Design review of a nanobody against a Paracoccus DUF1127 protein

Target, a DUF1127 domain-containing protein from Paracoccus: MTVFAQAQNASAATGLRGRLSAAVQRYQENRARNAVYRQTVRELNALTTRDLNDLGISRSMITRLAHEAAWGSSK

Starting nanobody (VHH): QVQLQESGGGLVQAGGSLRLSCAASGRTSSTSAMGWFRQAPGKEREFVATVLLIIGKPVYADFVKGRFTLSRDNAKNMVYLQMNSLKPEDTAVYYCGARTRAGLAYSVEEVDYWGQGTQVTVSS

The site was a largely helical surface where the target's L44, L47, L55 and I57 lay alongside its charged E43, R50, D51 and D54. The starting binder met it with L52, I54, I55, K57 and V59 from CDR2, and L104, Y106 and E110 from CDR3. Numbering is sequential along each chain and follows no antibody scheme.

All structures and binding effects were computed, not measured. Each trial was compared with the parent, the best design up to that point.

Trial 1 made S32Y/E110Y. The binder's S32, in CDR1, had grazed target E43, and its E110 had formed a salt bridge with target R50. The model expected binding to fall sharply. No reliable complex emerged, so the cause was uncertain, although removing a charge pair and adding bulk at the interface edge could each have hurt.

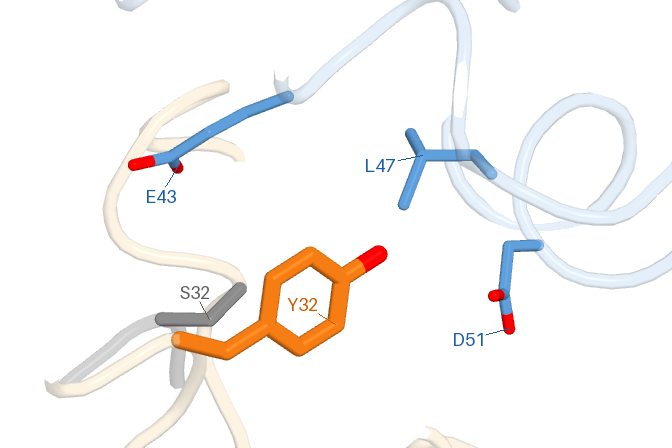
S32Y overlaid on the parent's pose near target E43, L47 and D51, with the old side chain gray, the new one orange and target residues blue. Throughout, dashed lines are the polar contacts of just the one model drawn; the description keeps to bonds found in a majority of the models.

Trial 2 made L52G/K57R in CDR2, where L52 had rested on target L47 and K57 had lain along target L55 and I57. With these applied, predicted binding went far down. The binder could not be placed with confidence. Glycine removes a hydrophobic side chain and loosens the backbone, which made it a plausible cause.

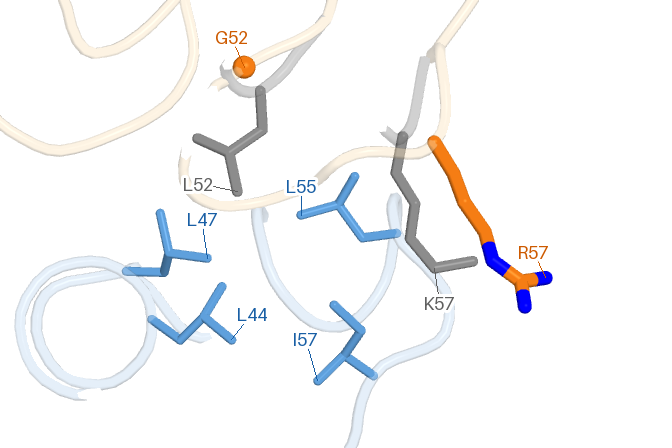
L52G/K57R overlaid on the parent's pose, with target L44, L47, L55 and I57.

Trial 3 made V59Y/A102P. The binder's V59 had contacted target D54 and L55, while A102, in CDR3, had just reached target A46. The pair boosted predicted affinity and became the parent. Y59 leaned on target D54 alone, and P102 settled against target A46. Binder L52 also reached target L55, and binder Y106 gained a hydrogen bond to target D51. Proline may have steadied CDR3, but neither mutation was tested alone.

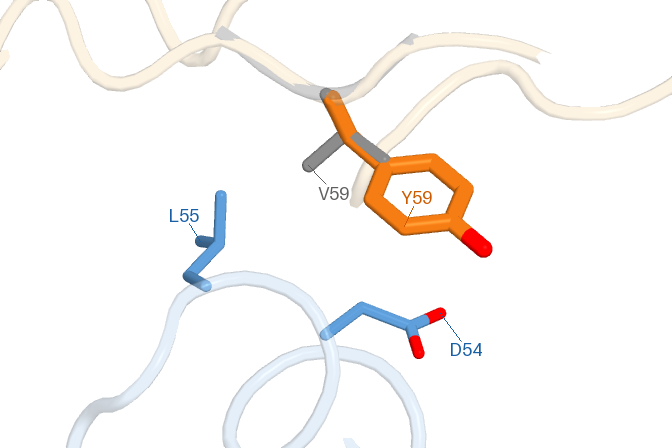
V59Y beside target D54 and L55.

Trial 4 made Y59T/L104M, replacing the ring against target D54 and the CDR3 leucine against target L55. The binder was predicted to bind far worse, and it had no dependable pose. A small polar threonine and a flexible methionine may have covered this patch less well.

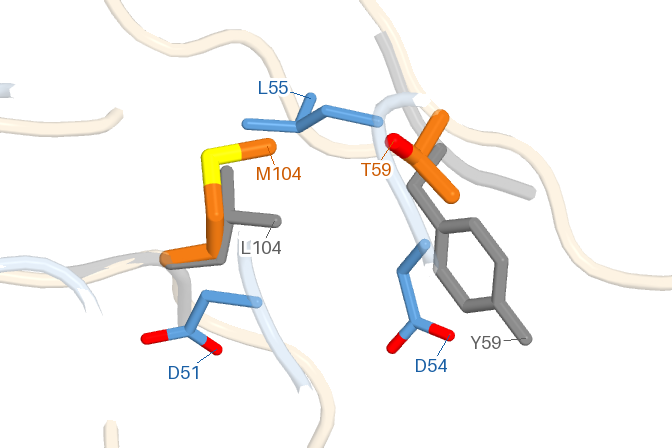
Y59T/L104M with target D51, D54 and L55.

Trial 5 made Y59L/Y106F. The binder's Y59 had touched target D54, and its Y106 had lain against target R50 and D54 while hydrogen bonding to D51 and D54. In the model, association seemed to deteriorate greatly. The pose was unresolved, but phenylalanine lacks the hydroxyl that could bond to the aspartates, a likely cost alongside any from Y59L.

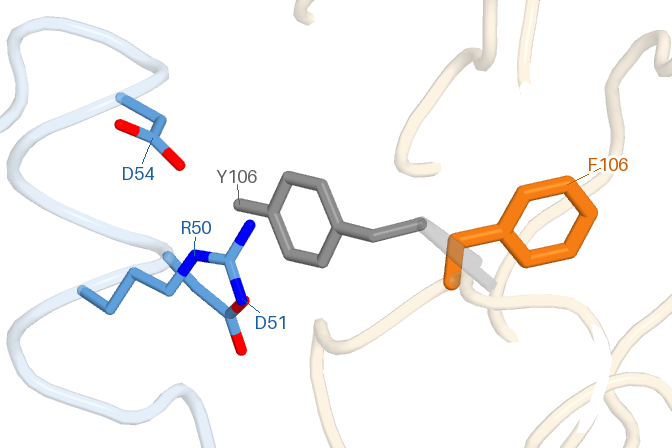
Y106F overlaid on the parent's pose near target R50, D51 and D54.

Trial 6 made I54R/Y59P. The binder's I54 had sat against target Q39, T40 and E43, and its Y59 against target D54. The model expected a steep drop in binding and gave no trustworthy arrangement. Proline might have distorted the strand leaving CDR2, though this trial could not separate that from the arginine's effect.

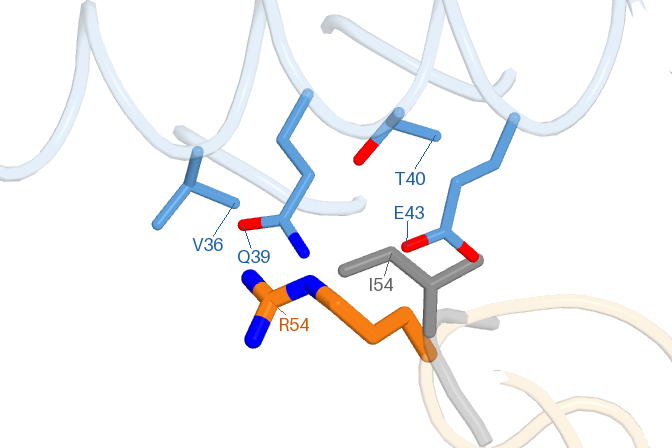
I54R overlaid on the parent's pose near target V36, Q39, T40 and E43.

Trial 7 made P58T/Y59V in CDR2, where P58 had brushed target L55 and Y59 had met target D54. Predicted binding stayed about flat, and the parent was kept. T58 remained peripheral, while V59 touched both target D54 and L55. Binder K57 gained contact with target I57 as binder L52 lost target L55. These exchanges may have balanced, and tyrosine at 59 did not appear essential.

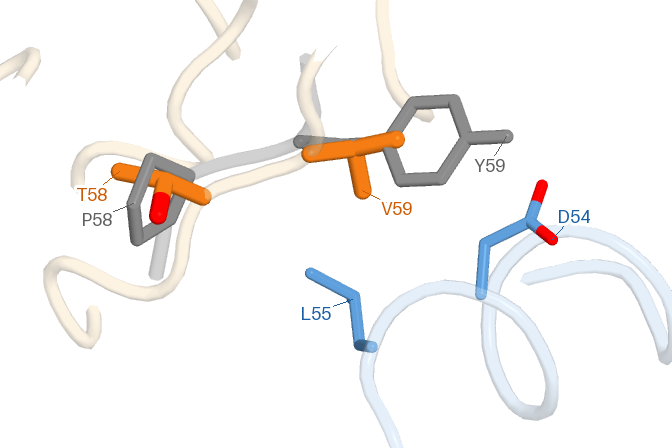
P58T/Y59V beside target D54 and L55.

Trial 8 made I54R/Y106R. The binder's I54 had contacted target Q39, T40 and E43, and its Y106 had touched target R50 and hydrogen bonded to D51 and D54. The pair raised predicted affinity and was carried forward. R54 kept the isoleucine's contacts and added a salt bridge to target E43. R106 formed salt bridges with target D51 and D54, despite lying near the like charge of R50. Binder I55 gained target L65, while binder L52 lost target L47. Matching the acidic surface probably drove the gain, though each arginine's share was unknown. The result also made Y59P the likelier problem in trial 6.

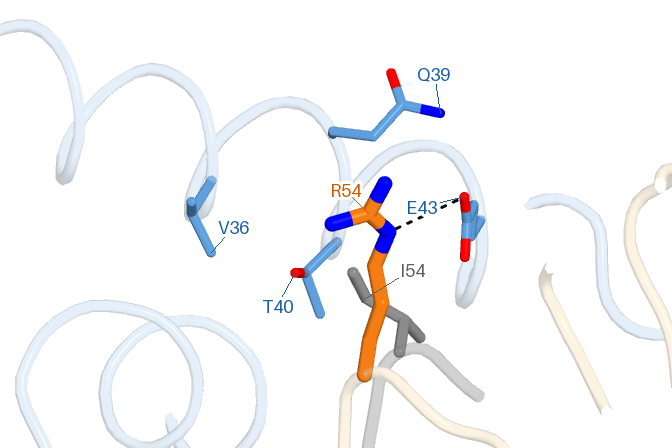
I54R with target V36, Q39, T40 and E43.

Trial 9 made R54N/R106H, replacing the arginines paired with target E43 and with target D51 and D54. The binder was predicted to bind worse. N54 hydrogen bonded to target T40 and H106 to target D51, but the salt bridges were gone. Binder L104 gained target D51, and binder P102 left target A46. Shorter, largely neutral side chains appeared to be weaker partners for the acids.

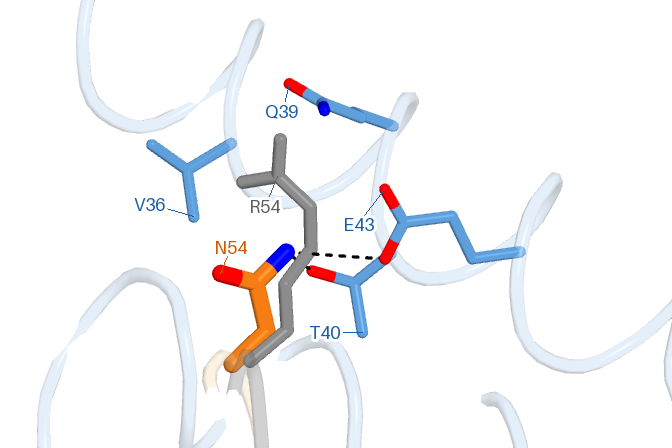
R54N with target V36, Q39, T40 and E43.

Trial 10 made R54Q/L104Y. The binder's R54 had lain along target Q39 and T40 and paired with E43, and its L104 had rested on target L55. Modelled association deteriorated greatly. Q54 only skimmed its target neighbours and had no charge to offer E43, while Y104 still contacted target L55. The lost salt bridge probably mattered, but the contacts did not explain why the drop exceeded that of trial 9.

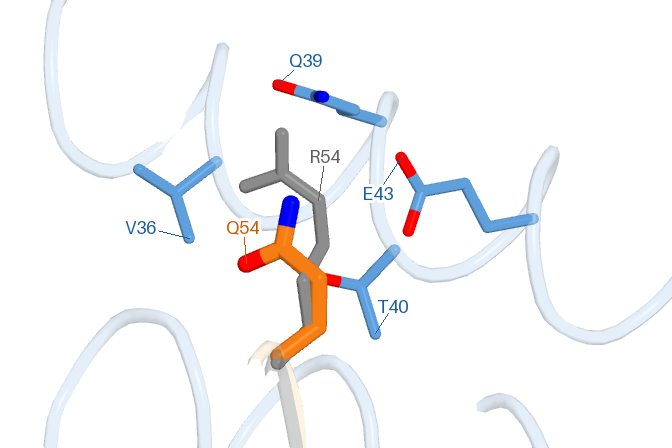
R54Q with target V36, Q39, T40 and E43.

Trial 11 made Y59R/L104M, at the binder positions facing target D54 and L55 respectively. The model expected binding to fall. R59 touched target D54 and L55 without forming a salt bridge, and M104 touched target D51 and L55. Binder K57 gained a hydrogen bond to the backbone of target L55, but binder I55 lost target L65. Positive charge near an acid was apparently not enough by itself, although the methionine may have shared the blame.

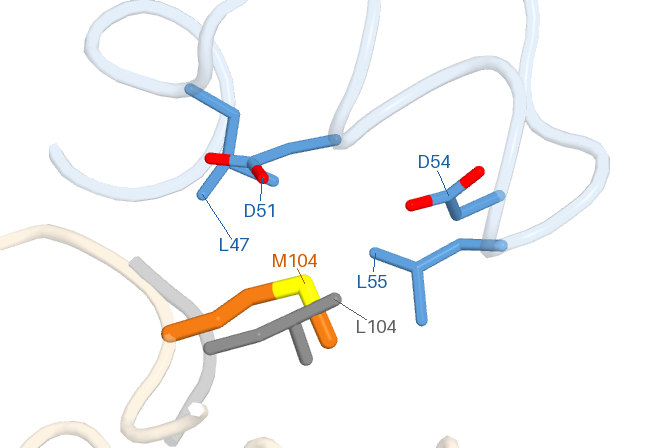
L104M with target L47, D51, D54 and L55.

Trial 12 made L52H/I55F in CDR2, where L52 had contacted target L55 and I55 had contacted target L44 and L65. Predicted binding went down. Both rings kept those partners, and F55 added target T40. Binder R54 and K57 gained hydrogen bonds, to target T40 and the L55 backbone respectively, but R54 no longer lay snugly along target Q39, T40 and E43. The rings may have shifted the loop out of its close fit.

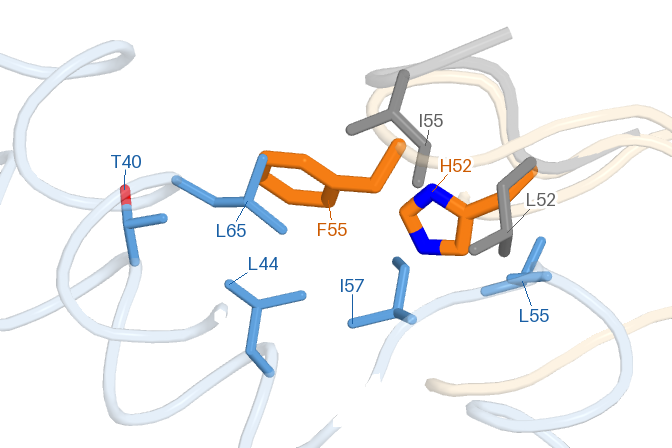
L52H/I55F with the parent overlaid on the new pose, near target T40, L44, L55, I57 and L65.

Trial 13 made A33S/P58A. The binder's A33, in CDR1, had no stable target contact, and its P58 had only grazed target L55. The pair boosted predicted affinity and became the parent. Neither new residue made more contact than the old one. Instead, binder S32 gained a hydrogen bond to target E43, binder L52 regained target L47, and binder K57 met target I57. The benefit was probably indirect, through how the loops sat.

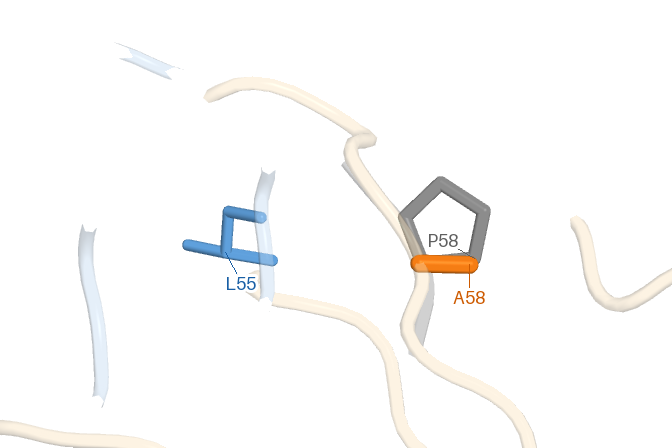
P58A beside target L55.

Trial 14 made S32F/Y59V. The binder's S32 had hydrogen bonded to target E43, and its Y59 had leaned on target D54. The variant was predicted to bind worse. F32 touched target E43 but could not donate that bond. V59 contacted target D54 and L55, and binder L52 again lost target L55. Since valine had been tolerated in trial 7, a nonpolar ring against the glutamate was the likelier cause.

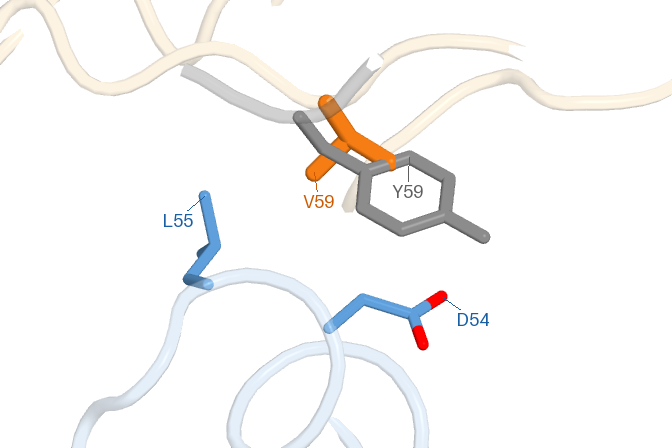
Y59V beside target D54 and L55.

Trial 15 made A58V/G103N. The binder's A58 had brushed target L55, and its G103, in CDR3, had brushed target L47 and D51. Association seemed to weaken in the model. Both replacements stayed marginal. Binder P102 gained target E43, but the contacts acquired in trial 13 disappeared, suggesting that added bulk or the loss of glycine's flexibility had unsettled the loops.

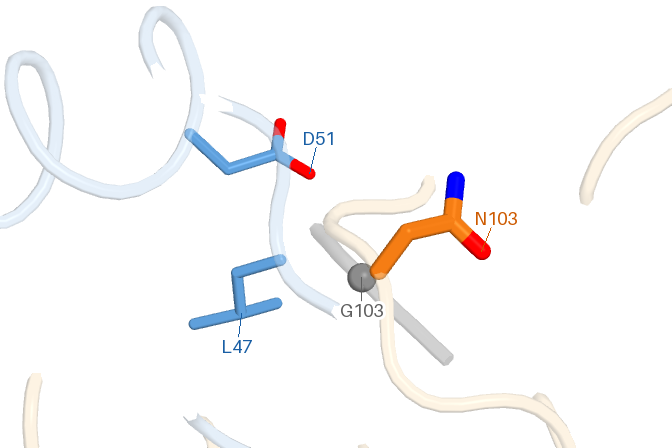
G103N beside target L47 and D51.

Trial 16 made K57R/Y59F in CDR2, where K57 had lain on target I57 and Y59 on target D54. The model expected binding to hold, and the parent stayed. Both contacts survived, and R57 added hydrogen bonds to the backbone of target L55 and G56 without evident benefit. The hydroxyl at 59 seemed dispensable, and the tolerance of arginine pointed to L52G as the trouble in trial 2.

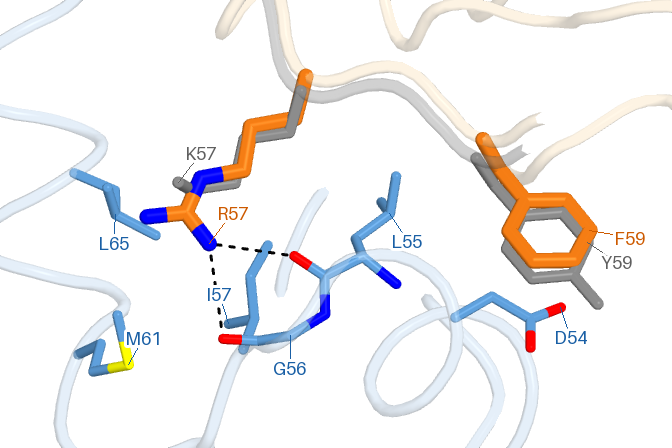
K57R/Y59F with target D54, L55, G56, I57, M61 and L65.

Trial 17 made L52R/A58I. The binder's L52 had spanned target L47 and L55, and its A58 had lightly touched target L55. Predicted binding went far down. R52 kept target L55 and formed a salt bridge with target E43, but left L47, while I58 remained peripheral. Binder K57 gained target L55, yet binder S32 lost its bond to target E43, binder R54 lost its close fit there, and binder L104 left target D51. The new arginine may have competed for a glutamate that already had partners, with bulk at 58 possibly adding strain.

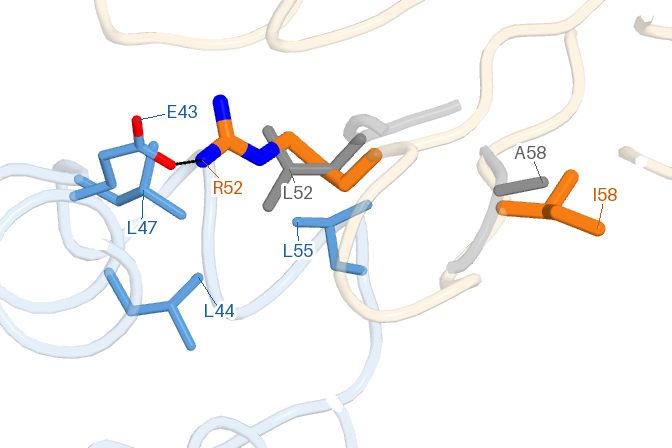
L52R/A58I with target E43, L44, L47 and L55.

The best design overall came from trial 13 and carried A33S/I54R/P58A/V59Y/A102P/Y106R. It was predicted to bind far better than the start, with moderate confidence in the modelled interface.

Final nanobody: QVQLQESGGGLVQAGGSLRLSCAASGRTSSTSSMGWFRQAPGKEREFVATVLLRIGKAYYADFVKGRFTLSRDNAKNMVYLQMNSLKPEDTAVYYCGARTRPGLARSVEEVDYWGQGTQVTVSS

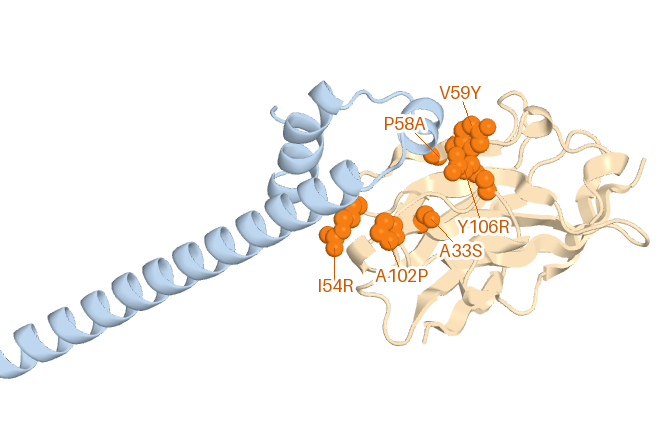
The final complex, with the target pale blue, the binder pale orange and side chains that differ from the start as orange spheres.

The predictions favored a binder that paired the target's acids while covering its leucines. Arginine suited binder position 54, opposite target E43, and position 106, opposite target D51 and D54, with serine at 32 also bonding to E43. Aliphatic side chains suited the hydrophobic surface: binder L52 on target L47 and L55, binder I55 on target L44 and L65, and binder L104 on target L55. Binder position 57 accepted lysine or arginine against target I57, and position 59 accepted tyrosine, phenylalanine or, less consistently, valine against target D54. Proline at binder 102, facing target A46, belonged to an improved pair, as did S33 and A58.

The predictions disfavored designs with rings at binder 32, glycine, histidine or arginine at 52, phenylalanine at 55, or methionine or tyrosine at 104. The same held for valine or isoleucine at 58, asparagine at 103, tyrosine at 110, and threonine, leucine, proline or arginine at 59. Because every trial changed two residues, these preferences remained inferences, the most consistent being to keep the salt bridges at 54 and 106 and the leucines at 52 and 104.